How does a binder grip a surface where alanines, valines and a phenylalanine lie beside charged side chains? It must cover the nonpolar patches while leaving the charges water or a polar partner. That is the task here for a nanobody against a NERD domain-containing protein from Nonomuraea.

Target: MDHLVIGPGGVVLVDSKRWHRNSSIRGHGGRLWIGRRPADSLVQATVFEAARVGEVLRAAGWKVPVMPVVAVHGAKLPRWGALTVSGVTMLRADRLCGWIRRHPPQLSSEQVASISTAAERVFPPYSAVE

Starting nanobody: QVQLQESGGGLVAAGGSLRLSCAASGNTANIYTMGWYRQAPGKERELVASITLIGTTKYADSVKGRFTISRDNAKNTVYLAMASLKPEDTAVYYCAAILWNWFTFDPLTLETVDYWGQGTQVTVSS

Folding the sequences together gives this model.
Amino acid sequence: MDHLVIGPGGVVLVDSKRWHRNSSIRGHGGRLWIGRRPADSLVQATVFEAARVGEVLRAAGWKVPVMPVVAVHGAKLPRWGALTVSGVTMLRADRLCGWIRRHPPQLSSEQVASISTAAERVFPPYSAVE
Amino acid sequence: QVQLQESGGGLVAAGGSLRLSCAASGNTANIYTMGWYRQAPGKERELVASITLIGTTKYADSVKGRFTISRDNAKNTVYLAMASLKPEDTAVYYCAAILWNWFTFDPLTLETVDYWGQGTQVTVSS
């Protein structure tokens, strides 16, 4: 399930995914792996959706980056609880809010409100993160 | 690590058609923009056409209406259908690719290209 989180640290596209608890998520050879299978289609689909969001925002006058994140439920991640491969970040779902908040502020409260309004024209309402 | 392989170049009479293909292999999942540059003898390499993962296209003014770029994302392959070819279109055509960058989307330029193909010769005879 995709949703958009818009806050002072930027625009984050979140896709929440659940895997079996015995699955491992790792990076190897420049590719994302879930268990023994490469996850190339997941990466491409995530990049596609982030790019679509970016184009919608640009058309509304906002040239802002869109950071794609997969919030992981169930599966095991490396010790840090996060992994970035090919510009897509996989991270434990319970670390998501903390991860978003660590980004340096880039957007004012007024910009966050305006971007959120523009995004509502294409997406269901989102919560902004302070 | 991405490899780009062009095909479809050759010799064609003026007014004729060719279709170029470029297949990407390797770590291709985050290729965002693919496109074609060309370089004629004694000239700088110039953008011909580009297409993004989400289907946004751009064309050089000199080829608008005659060339069509398309892309099959599942096959990581880009195509350039060239029609109404002129001797001025004679050049080496290079496939180019840019990896996705979520900070800023720059246009496909010589400075931003992450991977190049080896080039394929297109020759249009009078």

Residues are numbered sequentially along each chain, not by an antibody scheme. All structures and binding effects here are computed, not measured. Changes are always to the binder, and each trial is compared with the best design so far.

## Trial 1: Two methionines

Problem: What would you expect Trp100→Met and Phe103→Met, in CDR3, to do to binding?

Solution: Probably weaken it greatly; the variant cannot be placed reliably. Trp100 covers the target's Val47, Ala50, Pro68 and Gly87, while Phe103 grazes its Pro65. Flexible methionines may replace these rigid rings poorly.

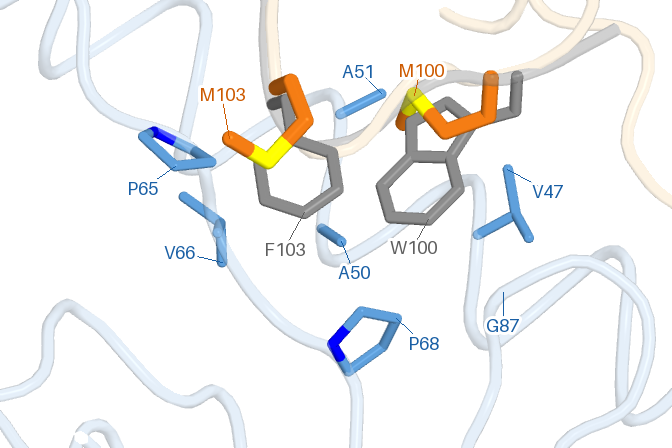
Trp100→Met and Phe103→Met near the target's Val47 and Pro65, with old side chains gray, new ones orange and target residues blue. Throughout, dashed lines are the polar contacts of just the one model drawn; the text goes by what most predictions agree on, which may be fewer bonds.

## Trial 2: Positions 54 and 102

Problem: Which way does affinity move with Ile54→Val in CDR2 and Trp102→Ala in CDR3?

Solution: Upward, by prediction, and both are kept. Val54 retains isoleucine's contacts with the target's Phe48, Ala51, Arg52 and Glu55. Ala102 gives up the target's Pro65, keeps Met67 and forms a backbone-to-backbone hydrogen bond with Val66.

Binder Tyr32 gains hydrogen bonds to the target's Glu55 and Arg58, and binder Thr52 to Glu55, while binder Leu53 and Asn76 lose the target's Gln44. Smaller side chains may let the loops settle closer, though neither change is tested alone.

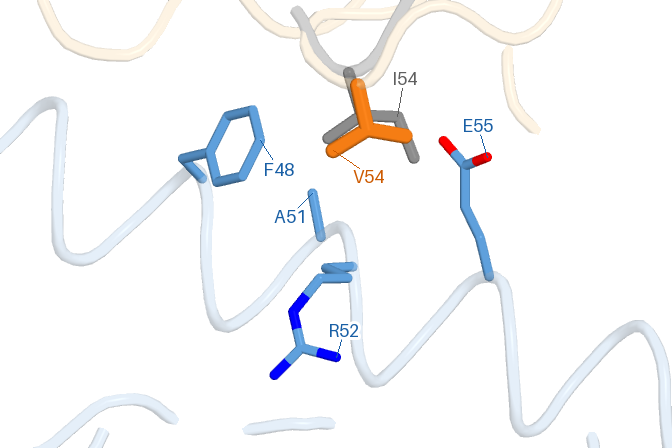
Ile54→Val beside the target's Phe48, Ala51, Arg52 and Glu55.

## Trial 3: CDR1 and CDR2 together

Problem: Do Ala29→Tyr, Asn30→Gln, Leu53→Tyr and Val54→Tyr favour or disfavour binding?

Solution: They are predicted to disfavour it strongly, leaving no dependable pose. Ala29 rests against the target's Asp40 and Val43, Asn30 against Ser86, and Leu53 and Val54 around Phe48. Enlarging all four plausibly crowds the interface.

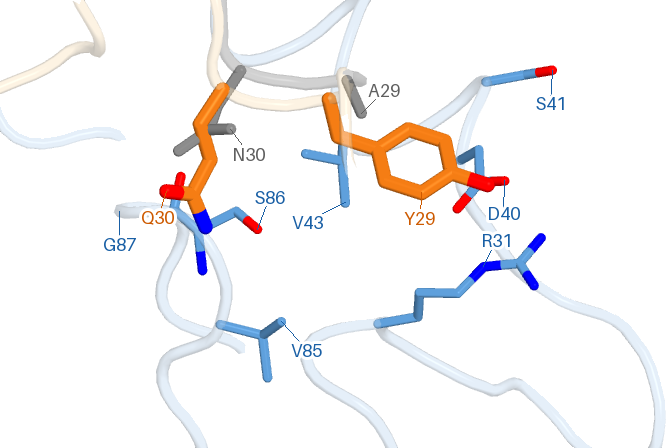
Ala29→Tyr and Asn30→Gln, overlaid on the earlier pose, near the target's Asp40, Val43 and Ser86.

## Trial 4: An isomer at 53

Problem: What should Leu53→Ile, in CDR2, do to binding strength?

Solution: Probably strengthen it, and the change is carried forward. Leucine touches the target's Val47 and Phe48, isoleucine only Phe48. Binder Asn76 regains its hydrogen bond to the target's Gln44, and binder Trp100 trades the target's Pro68 for Ala51. Branching nearer the backbone may seat the loop better.

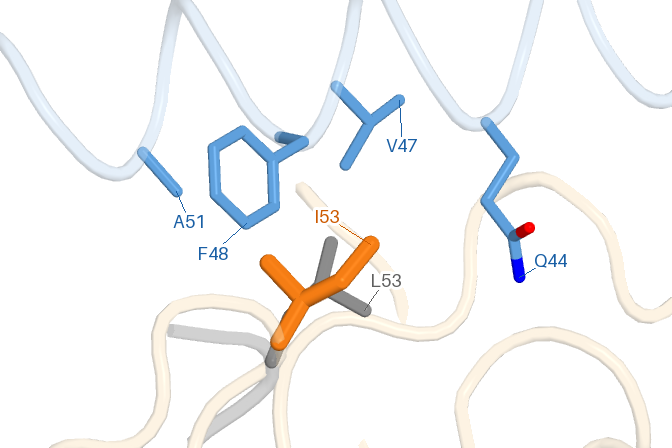
Leu53→Ile near the target's Val47 and Phe48.

## Trial 5: Along CDR3

Problem: Where does affinity go with Ile98→Lys, Trp100→Phe, Phe103→Tyr and Leu110→Glu?

Solution: Predicted affinity rises, and all four stay. Phe100 holds the target's Val47 and Ala50, exchanging Ala51 for Pro68 and Gly87. Tyr103 keeps the target's Pro65, and positions 98 and 110 make no lasting contact before or after.

Binder Phe105 shifts from the target's Lys63, Val64 and Pro65 to Ala51, Gly54 and Val66. The smaller ring at 100 may make room for it, but the changes are not separated here.

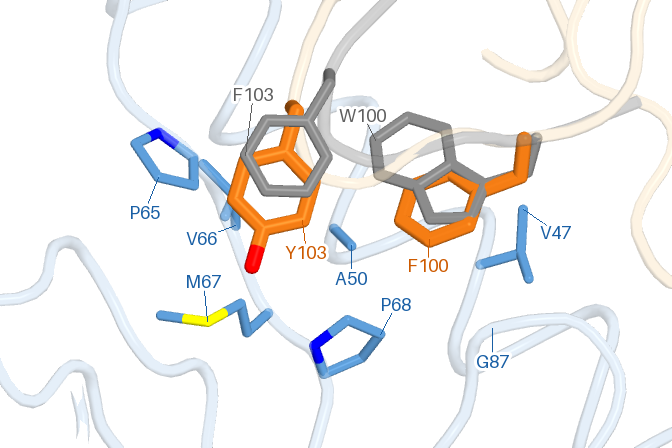
Trp100→Phe and Phe103→Tyr near the target's Val47, Ala50, Pro65 and Pro68.

## Trial 6: Position 56

Problem: Does Thr56→Tyr, in CDR2, help or hinder binding?

Solution: It is expected to hinder it severely, and the pose becomes uncertain. Thr56 hydrogen-bonds to the target's Glu55. Tyrosine also has a hydroxyl, but its ring probably carries that group too far out.

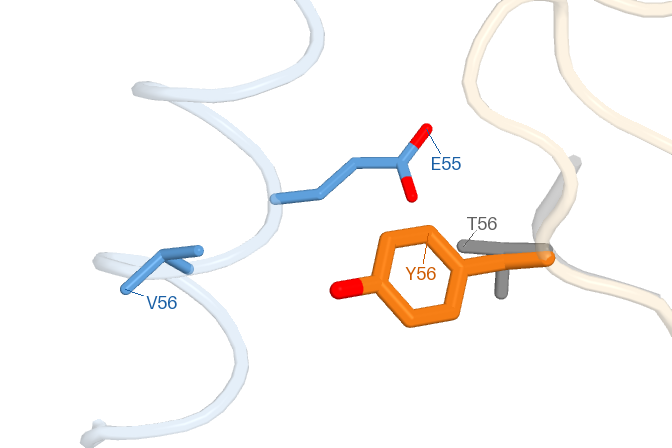
Thr56→Tyr, overlaid on the earlier pose, beside the target's Glu55.

## Trial 7: A charge at 54

Problem: What effect would you expect from Val54→Arg?

Solution: Probably much weaker binding, with no trustworthy placement. Val54 nestles among the target's Phe48, Ala51, Arg52 and Glu55. Arginine could in principle pair with Glu55, but it likely brings too much length and a positive charge beside Arg52.

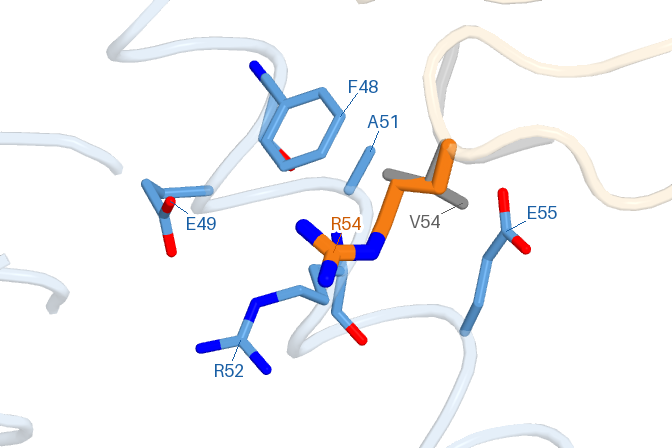
Val54→Arg, overlaid on the earlier pose, near the target's Phe48, Arg52 and Glu55.

## Trial 8: Size and charge in CDR3

Problem: In which direction do Phe100→Leu, Ala102→Leu, Phe105→Trp and Asp106→Arg move affinity?

Solution: Sharply downward, by prediction, with the pose unresolved. The changes disturb the binder's contacts around the target's Val47, Met67 and Ala51. Asp106 also forms a salt bridge with the target's Arg58, which arginine would likely repel. No single cause is isolated.

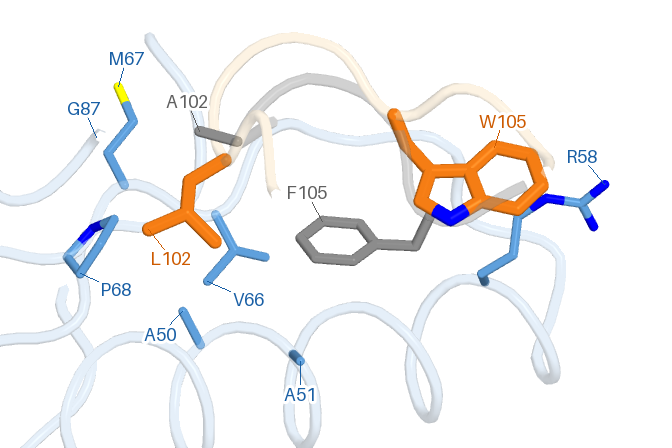
Phe105→Trp and Ala102→Leu, overlaid on the earlier pose, near the target's Ala51, Val66 and Met67.

## Trial 9: A hydroxyl at 105

Problem: Is Phe105→Tyr favourable or unfavourable for binding?

Solution: Neither, by prediction, and Phe105 stays. The ring leaves the target's Ala51, Gly54, Glu55 and Val66 for Arg58 and Lys63, perhaps because the hydroxyl prefers polar surroundings.

Binder Ala102 loses the target's Met67 and its Val66 hydrogen bond, and binder Tyr103 loses Pro65. New contacts may compensate: binder Ala29 and Ala102 reach the target's Gln44 and Gly87 respectively, and binder Tyr32 hydrogen-bonds to Arg58.

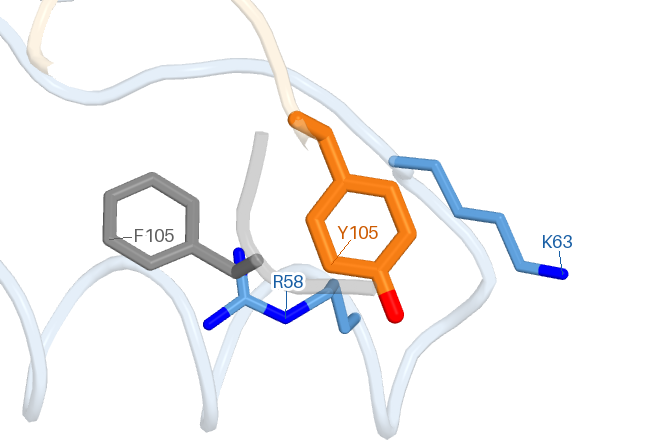
Phe105→Tyr near the target's Arg58 and Lys63, with the old binder overlaid on the new pose.

## Trial 10: CDR2 and CDR3 together

Problem: What might Thr52→Tyr, Val54→Trp, Ala102→Trp and Pro107→Gln do to binding?

Solution: Probably weaken it greatly; no convincing pose emerges. Thr52 and Val54 both lie against the target's Glu55, where large rings may not fit. Ala102 adjoins the target's Val66 and Met67, and Pro107 only brushes Arg58. The starting design accommodates Trp102, making the CDR2 changes likelier suspects.

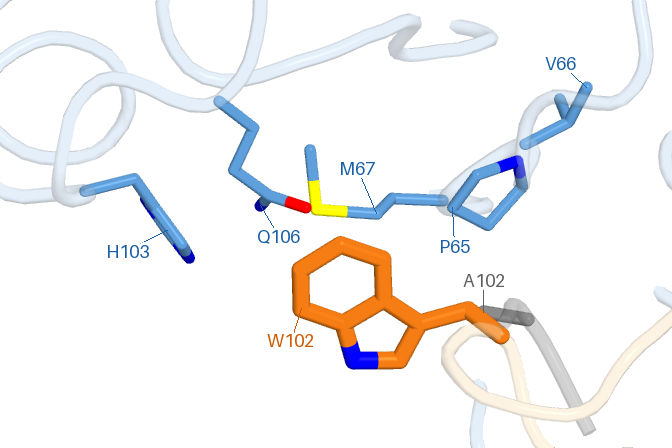
Ala102→Trp near the target's Pro65, Val66 and Met67.

## Trial 11: All three loops

Problem: How does affinity respond to Tyr32→Leu, Thr52→Asp, Ile53→Phe and Tyr103→Lys?

Solution: It is predicted to fall steeply, and the placement is doubtful. Tyr32 and Thr52 both hydrogen-bond to the target's Glu55; leucine cannot, and aspartate would likely repel it. Contacts of Ile53 with the target's Phe48 and Tyr103 with Pro65 are also at stake.

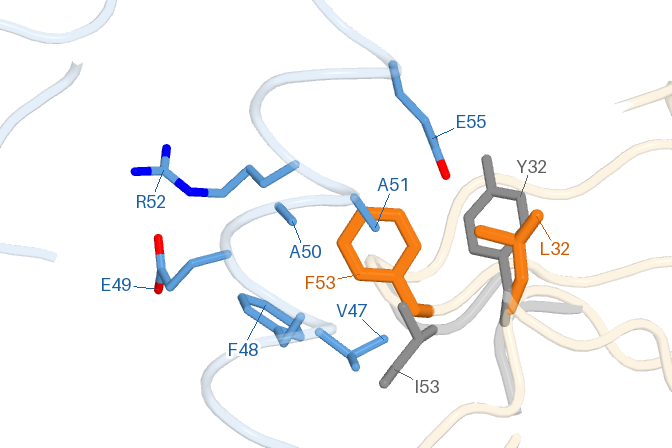
Ile53→Phe and Tyr32→Leu, overlaid on the earlier pose, near the target's Phe48, Ala51 and Glu55.

## Trial 12: Positions 32 and 52

Problem: Do Tyr32→Arg and Thr52→Asn work for or against binding?

Solution: Strongly against, by prediction, with no settled pose. Both new residues can donate hydrogen bonds, yet may lack the geometry to meet the target's Glu55 as the old hydroxyls do. The Tyr32 ring, which covers the target's Ala51, is also gone.

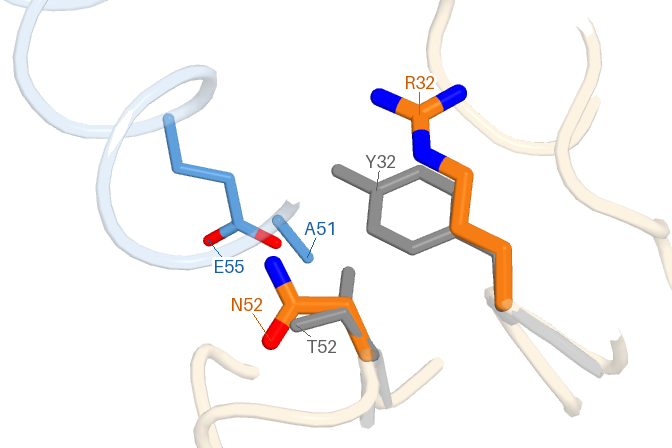
Tyr32→Arg and Thr52→Asn, overlaid on the earlier pose, beside the target's Ala51 and Glu55.

## Trial 13: The ring at 103

Problem: What, if anything, should Tyr103→Phe do to binding?

Solution: Probably nothing much, and Tyr103 stays. Either ring lies against the target's Pro65, so the hydroxyl appears dispensable. The gain in trial 5 therefore likely comes from its other changes.

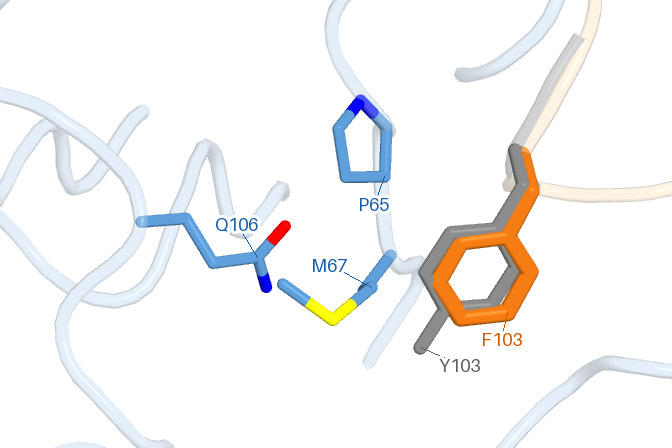
Tyr103→Phe beside the target's Pro65.

## Trial 14: Positions 30 and 100

Problem: Which way do Asn30→Phe and Phe100→Leu shift affinity?

Solution: Far downward, as modelled. Phe30 adds the target's Val43 and Val85 to the existing Ser86 contact. Leu100, however, keeps only the target's Val47, losing Ala50, Pro68 and Gly87, and binder Ala102 loses its Val66 hydrogen bond and Met67 contact. The CDR1 gains seem unable to offset a loosened CDR3.

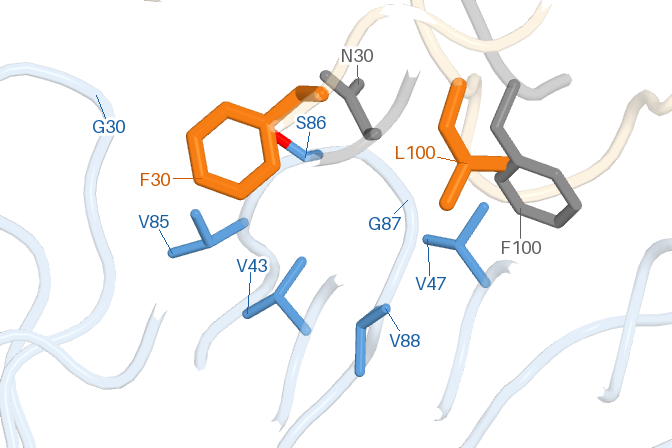
Phe100→Leu and Asn30→Phe near the target's Val43, Val47 and Ser86.

## Trial 15: Polar groups

Problem: Do Tyr32→Phe, Thr56→Ser, Tyr103→Arg and Asp106→Glu favour binding?

Solution: They are predicted to disfavour it. Phe32 keeps the target's Ala51 but loses Glu55, while Ser56 preserves its hydrogen bond to Glu55. Arg103 only skims the target's Pro65, and Glu106 fails to keep the Arg58 salt bridge. Binder Ala102 and Phe105 also lose the target's Val66. The missing polar links plausibly contribute.

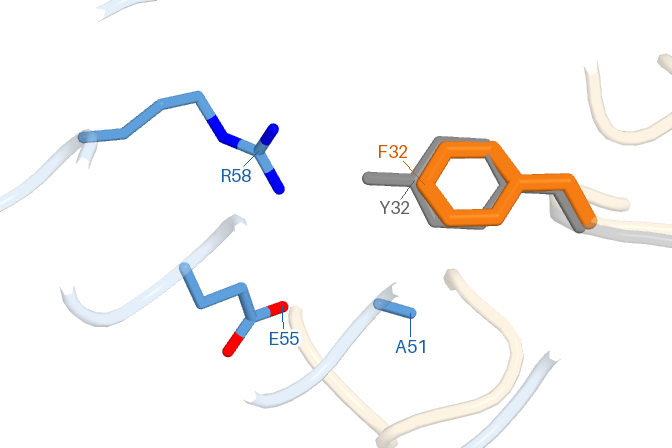
Tyr32→Phe near the target's Ala51, Glu55 and Arg58.

## Trial 16: Position 29

Problem: What would you expect of Ala29→Leu, in CDR1?

Solution: Probably far weaker binding, with no reliable pose. Alanine's methyl sits against the target's Asp40 and Val43, apparently leaving little room for more. This fits the result with tyrosine in trial 3.

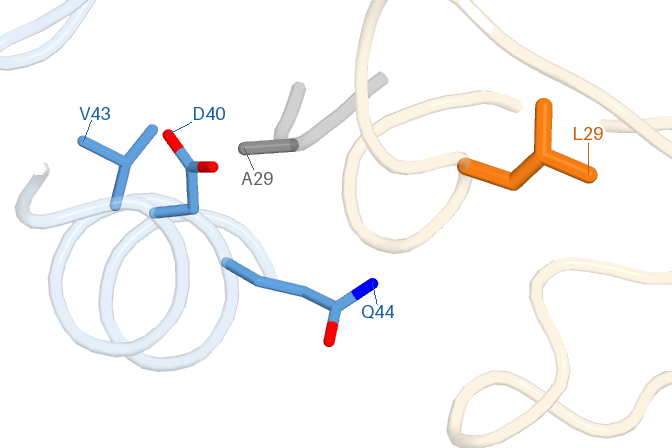
Ala29→Leu, overlaid on the earlier pose, near the target's Asp40 and Val43.

## What this target wants

The best design overall comes from trial 5 and carries Leu53→Ile, Ile54→Val, Ile98→Lys, Trp100→Phe, Trp102→Ala, Phe103→Tyr and Leu110→Glu. It is predicted to bind far better than the start, with a confidently modelled interface.

Final nanobody: QVQLQESGGGLVAAGGSLRLSCAASGNTANIYTMGWYRQAPGKERELVASITIVGTTKYADSVKGRFTISRDNAKNTVYLAMASLKPEDTAVYYCAAKLFNAYTFDPLTEETVDYWGQGTQVTVSS

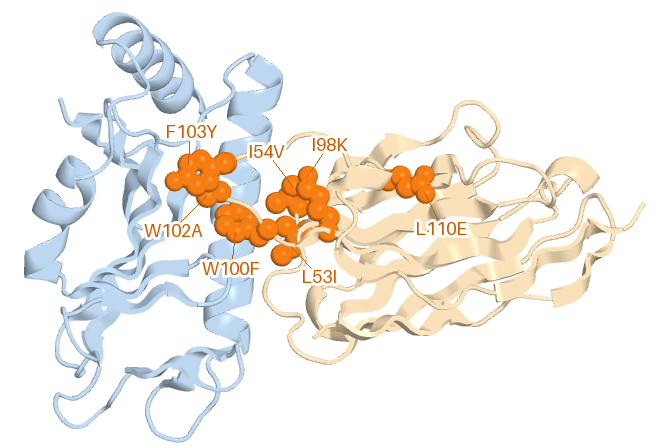
The final complex, with the target pale blue, the binder pale orange and side chains differing from the start as orange spheres.

The predictions favour compact nonpolar binder residues against the target's helix: Ala29 by Val43, and Ile53 and Val54 by Phe48. In CDR3 they favour an aromatic ring at 100 over the target's Val47 and Ala50, and accept phenylalanine or tyrosine at 103 and 105. Binder Ala102 accompanies a backbone hydrogen bond to the target's Val66.

For the charged residues, they favour hydroxyls from binder Tyr32, Thr52 and Thr56 around the target's Glu55, and binder Asp106 opposite Arg58. Framework Asn73 and Asn76 hydrogen-bond to the target's Gln44, and binder Asn27 to the Gly29 backbone, though none is varied.

The clearest things to avoid, each tested alone, are leucine at 29, arginine at 54 and tyrosine at 56. Combined changes also caution against losing the ring at 100 or disturbing the partners of the target's Glu55 and Arg58.